The target was a MarR family winged helix-turn-helix transcriptional regulator: MPNQNRTPTRREVGQQLSFALYSAANRMARLHKPLLEPFGLTFPQYLVMLELFSAAPRAVGDLGTKLGMDTGTITPLLKRLELLGVATRTRDRTDERRVLVALSATGEALRHELWG

The starting binder was an antibody Fv: VH: EVQLQESGPSLVKPSQTLSLTCSVTGDSDVRNLVSWIRKFPGNKLEYMGYIVIRDRTEYHPSLKSRISITRDTSKNQHYLQLSSVTTEDTATYYCANLELEYWGEGTLVTVSA VL: DIVLTQSPATLSVTPGDSVSLSCRASQSIDKDLHWYQQKSHESPRLLIKYASNLVSGIPSRFSGSGSGTDFTLSINSVETEDFGMYFCQQDEGLPFTFGGGTKLEIK

Folding the sequences together gives this model.
């Protein structure tokens, strides 16, 4: 094994931080699984719901930027939420290139259950 | 691992009710939210309906008067009932997850006197 | 109902040929178009979702394109395991519908 007593470099500290963040994120997802199972939601879908509880309507691009997701990642998540009947997507009348996401009445009703 | 499996009778008489069960394994986003599809002779596929949270269902309009999709999440099972069947309901019936990414093996149901 | 019209109904080819299968929607469905393969005695297999997104585990010889009303599934250098039925499916609007299918068969 390399000398384990030496002071880590800046690169080594950054790599250790990256592993810690990855592990914490995975742990958070596992902790939420029992909460999400009755709803058939994955953890990323839950995060989208939380952002919509915080502010809606939201442009899809703004949601993606906020959550660090590109279009190929967030589009399927929003489609699932539409199929569940908890979110809607509509074309922005003031800018046809934008799609706005809002919670349905069913989606709003989930606020207490998902945050509790 | 995701697995879906249809089960039920392979032969049903006209005017009776066709009843099928879908047994599902996997994460809750597959296990709890199921779609039903059928394939007629001649390779025509029809999306029949689905069930989602709080037992909300959506049915194909042409089937709405005869179809019932239910589930028992404690048994990881979903149920399809189609009443008043005719020979035109002869098809291979599939269950699948909500997005149709994972499909069961399908079960052929023949409606014949 | 949104009608999906697939053409041709049958496509006879020799392994190694490159082919394109057409799916046309009766109204715009944006990119909510998905492609399935179904071989004899098997259940449908998802190949492409959202018009162009190749599903993990599907060979790269498959590709999809299109938006709105006109969609294409392309197979570059058909292999013997590719013969079977191909269906498009839309979930932009209820009721969700499938195309009538294209049969890919050996010449």
């Amino acid at each position: 094994m390399p000398n384990q007593n030496r002071t880590p470099t800046r690169r080594e500290v950054g790599q250790q931080l990256s592993f810690a963040l990855y592990s914490a994120a995975n742990r958070m997802a596992r902790l939420h699984k029992p909460l999400l199972e009755p709803f058939g939601l994955t953890f990323p879908q839950y995060l989208v719901m939380l952002e919509l509880f915080s502010a809606a309507p939201r442009a899809v691009g703004d949601l993606g930027t906020k959550l660090g997701m590109d279009t190929g990642t967030i589009t399927p998540l929003l489609k699932r939420l539409e199929l569940l009947g908890v979110a809607t997507r509509t074309r922005d009348r003031t800018d046809e290139r934008r799609v706005l996401v809002a919670l349905s009445a069913t989606g709003e009703a989930l606020r207490h259950e998902l945050w509790g | 691992e995701v697995q879906l499996q249809e089960s039920g009778p392979s032969l049903v008489k006209p005017s009776q009710t066709l009843s099928l069960t879908c047994s599902v394994t996997g994460d809750s986003d597959v296990r709890n939210l199921v779609s039903w599809i059928r394939k007629f002779p001649g390779n025509k596929l029809e999306y029949m309906g689905y069930i989602v949270i709080r037992d909300r269902t959506e049915y194909h309009p042409s089937l709405k008067s005869r179809i019932s999709i239910t589930r028992d999440t404690s048994k990881n099972q979903h149920y399809l009932q189609l009443s008043s069947v005719t020979t035109e309901d002869t098809a291979t019936y599939y269950c699948a997850n909500l997005e149709l990414e994972y499909w069961g093996e399908g079960t052929l149901v023949t409606v014949s006197a | 109902d949104i009608v999906l019209t697939q053409s041709p109904a049958t496509l006879s080819v020799t392994p190694g040929d490159s082919v394109s299968l057409s799916c046309r929607a009766s109204q715009s469905i944006d990119k909510d178009l998905h492609w399935y393969q179904q071989k004899s005695h098997e259940s449908p297999r998802l190949l492409i979702k959202y018009a162009s997104n190749l599903v993990s585990g599907i060979p790269s010889r498959f590709s999809g394109s299109g938006s709105g009303t006109d969609f294409t599934l392309s197979i570059n250098s058909v292999e013997t395991e590719d013969f079977g039925m191909y269906f498009c499916q839309q979930d932009e609007g209820l009721p969700f519908t499938f195309g009538g299918g294209t049969k890919l068969e050996i010449k």

The site centred on two helical stretches of the target, Glu37 to Phe39 and Pro76 to Leu84, and the loops following them. It offered hydrophobic side chains at Phe39, Leu83 and Leu84, positive charges at Lys79 and Arg80, and negative charges at Glu37 and the outlying Glu113. In the starting design, the heavy chain covered most of this surface, while the light chain met Pro76, Lys79 and Leu83.

All structures were modelled, and whether a mutation was expected to help, hurt or preserve binding was computed rather than measured. Residues are numbered sequentially along each chain.

## Heavy-chain Y50W

Heavy-chain Y50W, in CDR-H2, was expected to hurt binding relative to the starting design. The tyrosine only grazed target Leu83, whereas tryptophan hydrogen-bonded to that residue's backbone. The added bond did not explain the loss, though the larger ring may have been harder to accommodate.

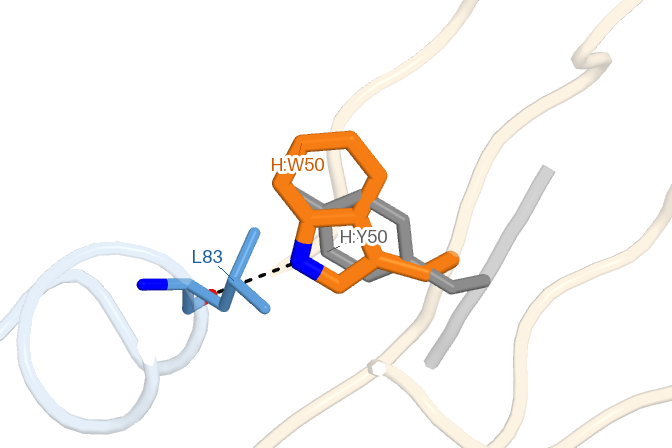
Heavy-chain Y50W beside target Leu83, with the old side chain gray, the new one orange and the target blue. Each close-up shows one of several predicted models, with close polar atoms joined by dashes; the text counts only contacts that most of the models share.

## Heavy-chain Y50A

Shrinking the same residue with heavy-chain Y50A was expected to hurt greatly. The complex could not be modelled reliably. Since both larger and smaller replacements fared worse, tyrosine may have supported the shape of the binding surface despite its marginal contact.

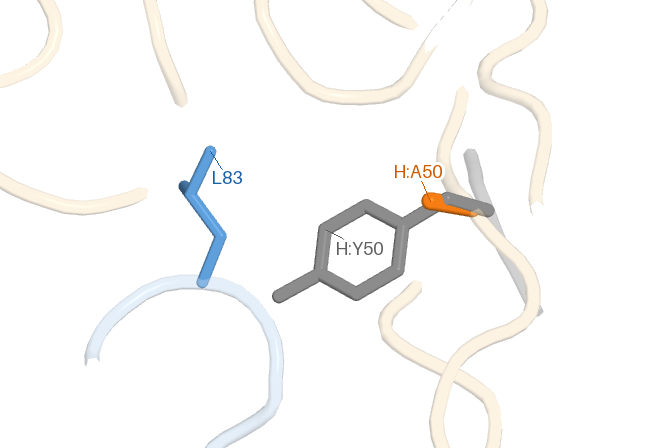
Heavy-chain Y50A beside target Leu83.

## Heavy-chain L33S

Little change was expected from heavy-chain L33S, in CDR-H1, and it was not kept. Leucine lay against target Gly40 and Leu84, while serine only brushed Arg80 and Leu84. New contacts nearby may have compensated: heavy-chain Asp29 formed a salt bridge with target Arg80, and heavy-chain Asn32 settled against Gly40.

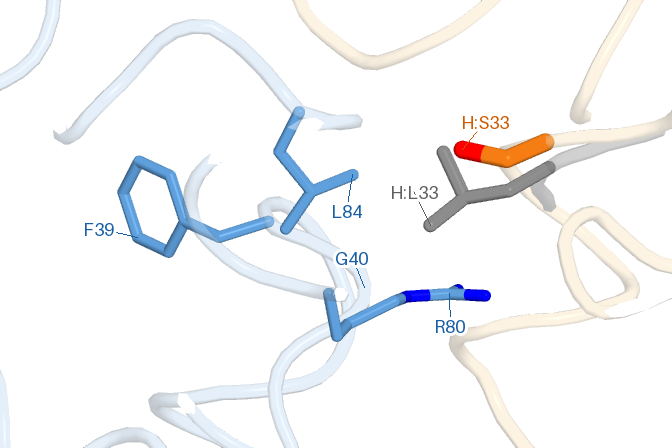
Heavy-chain L33S among target Phe39, Gly40, Arg80 and Leu84.

## Heavy-chain N32I

The neighbouring mutation, heavy-chain N32I, was expected to hurt. Asparagine hydrogen-bonded to the backbone of target Glu37, which an isoleucine side chain cannot do, and the replacement found no lasting contact. Heavy-chain Asp27, Ser28 and Asp29 also lost contacts while Val30 and Arg31 gained some, suggesting that the amide had helped position CDR-H1.

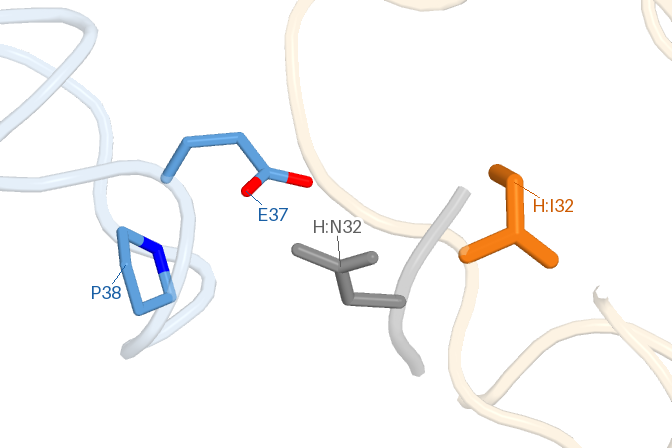
Heavy-chain N32I near target Glu37 and Pro38.

## Heavy-chain N32K/light-chain Y50K

Together, heavy-chain N32K/light-chain Y50K were expected to hurt severely, and no dependable binding pose emerged. The variant removed both the amide that bonded to target Glu37 and the CDR-L2 ring that rested on Pro76 and Lys79. A lysine facing target Lys79 may have been repelled, but neither mutation was tested alone.

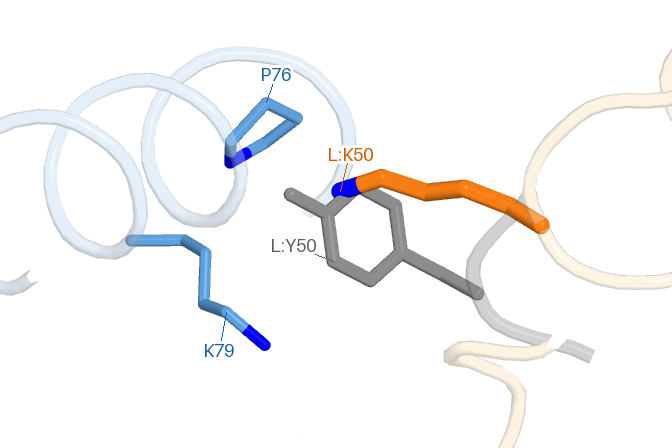
Light-chain Y50K near target Pro76 and Lys79.

## Light-chain D30G

Light-chain D30G, in CDR-L1, was expected to leave binding about the same and was not adopted. Aspartate and glycine each made only glancing contact with target Arg91, consistent with a tolerant position at the rim. Heavy-chain Glu99 lost its packing against target Arg80 without evident cost.

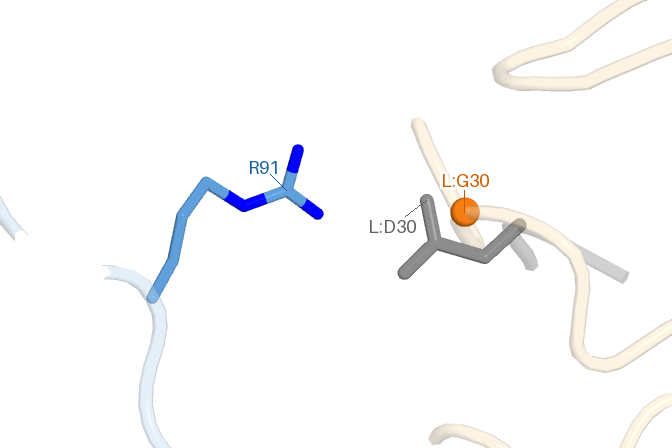
Light-chain D30G beside target Arg91.

## Heavy-chain S28M/light-chain Y50D

The heavy-chain S28M/light-chain Y50D variant was expected to hurt badly. The CDR-H1 serine had touched target Glu37, and the tyrosine had covered Pro76 and Lys79, but the new complex was too uncertain to interpret. Losing the ring was a plausible cause, even with an acid offered to Lys79, although the methionine could also have contributed.

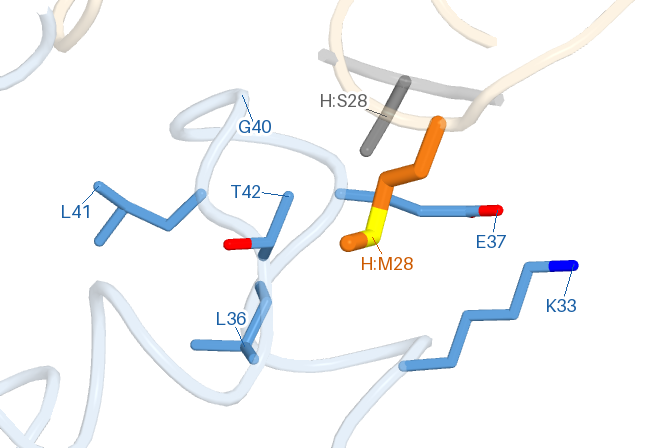
Heavy-chain S28M with nearby target residues, including Lys33, Glu37 and Thr42.

## Heavy-chain L98D/E99Q

In CDR-H3, heavy-chain L98D/E99Q was expected to hurt greatly, leaving no trustworthy pose. Leucine had packed against target Arg80 and Leu83, and glutamate had paired with Arg80. Moving the negative charge back by one residue probably sacrificed both hydrophobic cover and a well-placed salt bridge.

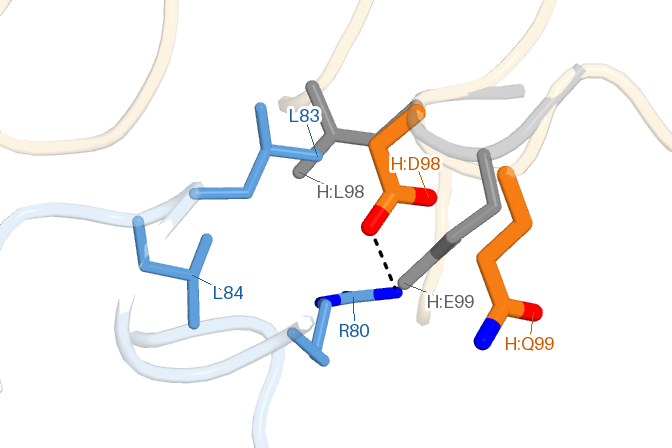
Heavy-chain L98D/E99Q facing target Arg80, Leu83 and Leu84.

## Heavy-chain I53F/light-chain D32N

Heavy-chain I53F/light-chain D32N was expected to help, and this variant replaced the starting sequence as the working design. In CDR-H2, isoleucine had reached only target Phe39, whereas phenylalanine also reached Leu84, Val86, Thr106 and Leu110. In CDR-L1, asparagine gave up the aspartate's salt bridge to target Lys79 for faint contact with Lys79 and Arg89.

Filling a largely hydrophobic pocket seemed the likelier source of the gain, though the pairing left the credit unresolved.

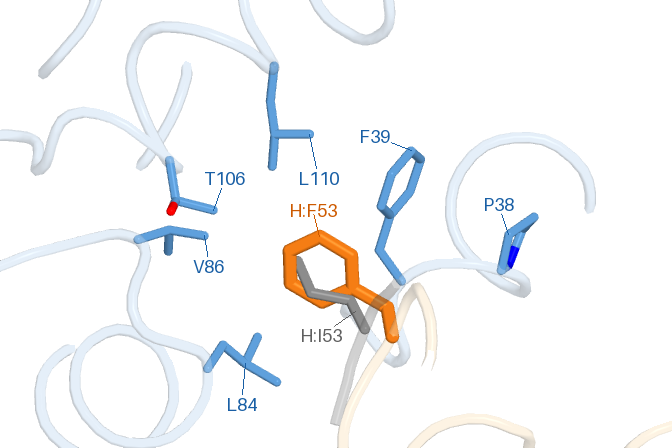
Heavy-chain I53F among target Pro38, Phe39, Leu84, Val86, Thr106 and Leu110.

## Heavy-chain D27N/E99L

Added to this working design, heavy-chain D27N/E99L was expected to hurt severely. It removed the acids that paired with target Lys33 and Arg80, and the binder could no longer be placed with confidence. Both variants that replaced heavy-chain Glu99 fared very poorly, which suggested a role for its charge, although each carried another mutation.

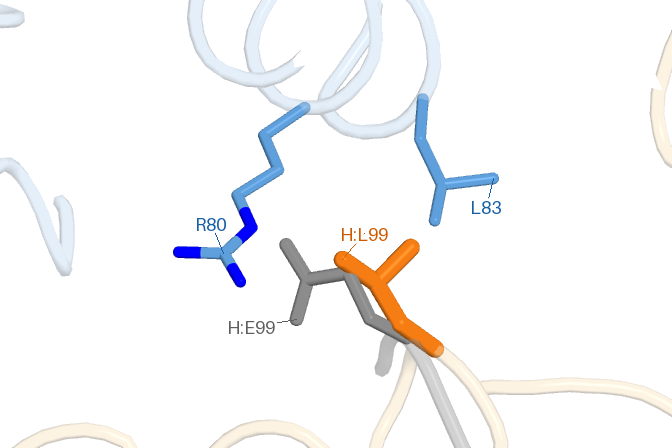
Heavy-chain E99L near target Arg80 and Leu83.

## Heavy-chain S28R/F53Q

The combination heavy-chain S28R/F53Q was expected to hurt. Arginine added a salt bridge to target Glu37, and glutamine hydrogen-bonded to that residue's backbone while lying along Pro38, Phe39 and Gly40. However, the phenylalanine's contacts with target Leu84, Val86, Thr106 and Leu110 disappeared, and CDR-H1 contacts shifted. The new polar bonds apparently could not make up for these changes.

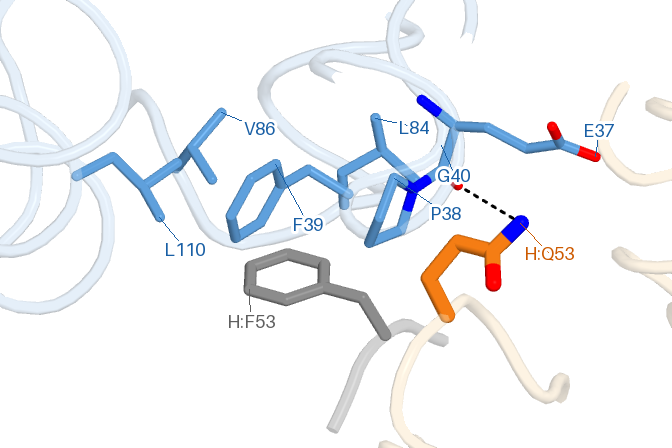
Heavy-chain F53Q with target Glu37 to Gly40, Leu84, Val86 and Leu110.

## Light-chain D30Q

Binding was expected to hold steady with light-chain D30Q, which was not carried forward. In the working design, the aspartate now formed a salt bridge with target Arg91, and glutamine simply rested against that arginine. As with glycine earlier, the charge appeared dispensable.

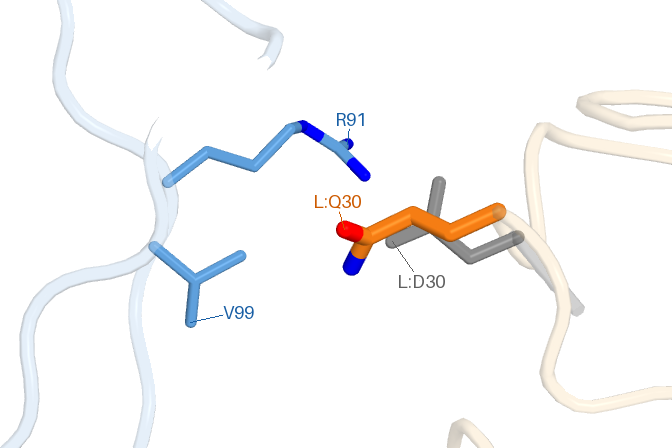
Light-chain D30Q near target Arg91 and Val99.

## Heavy-chain R54F

Placing a further aromatic ring in CDR-H2 through heavy-chain R54F was expected to hurt. The mutation traded a salt bridge with target Glu113 for packing against Phe39 and Leu110. At this edge of the hydrophobic pocket, matching the charge seemed more valuable than adding nonpolar contact.

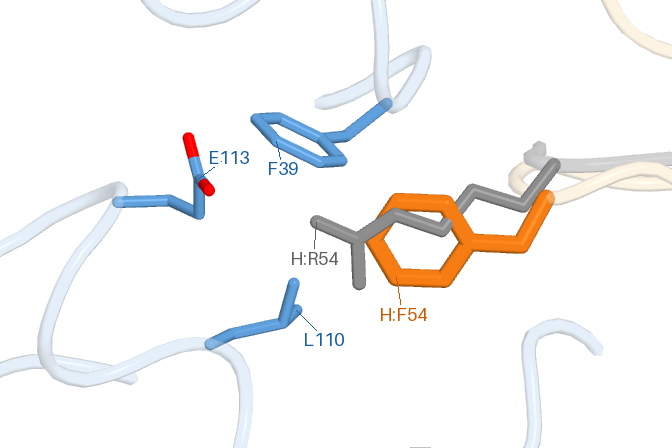
Heavy-chain R54F near target Phe39, Leu110 and Glu113.

## Heavy-chain F53Y

Heavy-chain F53Y added a hydroxyl to the ring and was expected to hurt. Tyrosine lay along target Pro38, Phe39 and Gly40, much as glutamine had, and no longer reached Leu84, Val86, Thr106 or Leu110. Burying a polar group without a partner is costly, which may explain why both residues stayed out of the pocket.

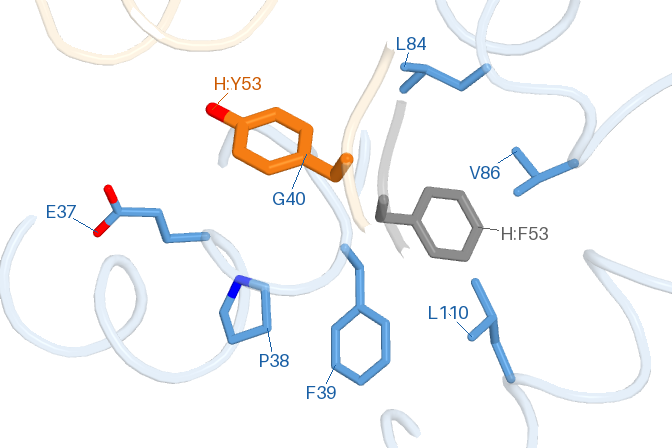
Heavy-chain F53Y with target Glu37 to Gly40, Leu84, Val86 and Leu110.

## Heavy-chain L33H/light-chain E92D

The pair heavy-chain L33H/light-chain E92D was expected to help, and both mutations entered the working design. Leucine had by then packed only against target Gly40. Histidine kept that contact, reached Leu84 and hydrogen-bonded to the backbone of Phe39 and Gly40. Nearby, heavy-chain Asp29 exchanged a backbone hydrogen bond to target Arg80 for a salt bridge, and heavy-chain Asp27 lost its pairing with Lys33.

Neither acid at light-chain position 92, in CDR-L3, held a stable target contact. Histidine's combination of packing and hydrogen bonding was thus the more visible explanation, but it was not isolated.

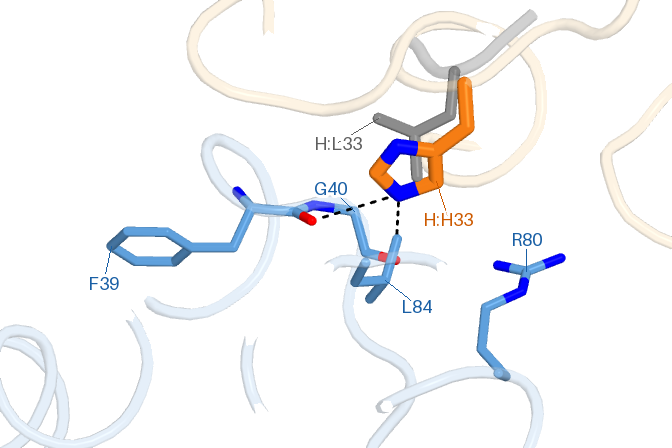
Heavy-chain L33H among target Phe39, Gly40, Arg80 and Leu84.

## Heavy-chain E58K

Reversing a CDR-H2 charge with heavy-chain E58K was expected to be roughly neutral, so glutamate stayed. Neither side chain engaged the target consistently, which probably accounted for the tolerance. Heavy-chain Arg56 lost its hydrogen bond to the backbone of target Leu83 with no clear penalty.

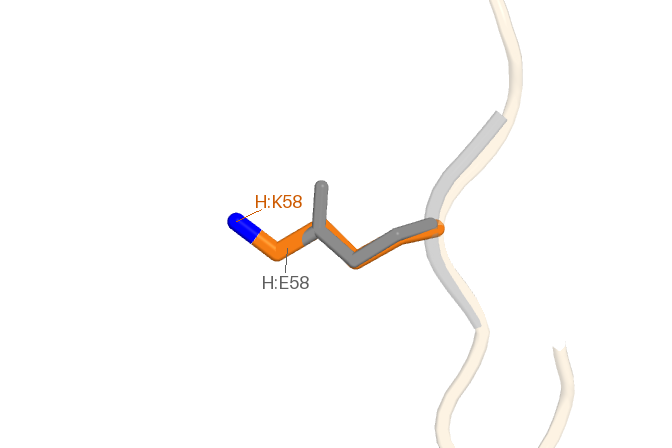
Heavy-chain E58K, with no target residue close enough to show.

## Heavy-chain S28Y/light-chain Y50W

Enlarging two side chains through heavy-chain S28Y/light-chain Y50W was expected to hurt. The new tyrosine touched target Glu37 as serine had, while tryptophan kept Pro76 but lost Lys79. That lysine also lost a hydrogen bond with light-chain Asn32, and its salt bridge with light-chain Asp91 gave way to simple packing. Disruption around Lys79 was a likely cause, though a cost from the heavy-chain mutation could not be excluded.

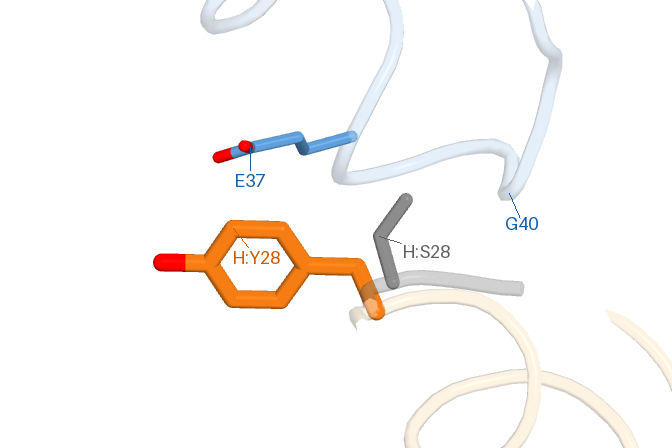
Heavy-chain S28Y near target Glu37 and Gly40.

## Light-chain G93P

Light-chain G93P, in CDR-L3, was expected to help and was kept. Neither glycine nor proline made sustained contact with the target, but the adjacent light-chain Asp92 gained a salt bridge to target Arg89, on a strand. Proline restricts backbone motion and may have held the loop in a shape that presented this acid.

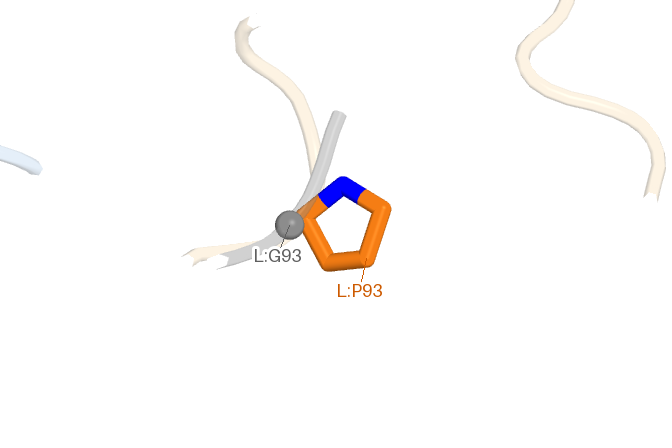
Light-chain G93P, with no target residue close enough to show.

## The resulting design and the target's preferences

The best design carried heavy-chain L33H/I53F and light-chain D32N/E92D/G93P: VH: EVQLQESGPSLVKPSQTLSLTCSVTGDSDVRNHVSWIRKFPGNKLEYMGYIVFRDRTEYHPSLKSRISITRDTSKNQHYLQLSSVTTEDTATYYCANLELEYWGEGTLVTVSA VL: DIVLTQSPATLSVTPGDSVSLSCRASQSIDKNLHWYQQKSHESPRLLIKYASNLVSGIPSRFSGSGSGTDFTLSINSVETEDFGMYFCQQDDPLPFTFGGGTKLEIK

Together, these mutations were expected to help greatly relative to the start, and the interface was modelled with confidence.

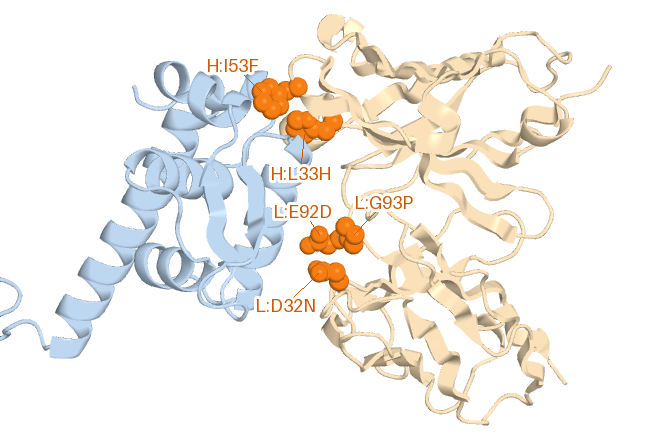
The final complex, with the target pale blue, the binder pale orange and the mutated side chains as orange spheres.

The predictions favored a nonpolar aromatic at heavy-chain position 53, reaching into the pocket of target Phe39, Leu84, Val86 and Leu110. Beside it, they favored side chains able to hydrogen-bond to the target backbone between Glu37 and Gly40, supplied by heavy-chain Asn32 and His33. Tyrosine was preferred at position 50 of both chains, with the heavy-chain ring meeting target Leu83 and the light-chain ring covering Pro76 and Lys79. Heavy-chain Leu98 added hydrophobic cover over target Arg80 and Leu83.

Around this core, the favored design matched charges: heavy-chain Arg54 with target Glu113, heavy-chain Glu99 with Arg80, light-chain Asp91 with Lys79, and light-chain Asp92, followed by proline, with Arg89. Light-chain position 30 and heavy-chain position 58 tolerated the replacements tried.

The predictions argued against polar groups at heavy-chain position 53, hydrophobic replacements for heavy-chain Asn32 or Arg54, and resizing heavy-chain Tyr50. On the weaker evidence of paired mutations, they also argued against replacing light-chain Tyr50 or heavy-chain Leu98 and Glu99.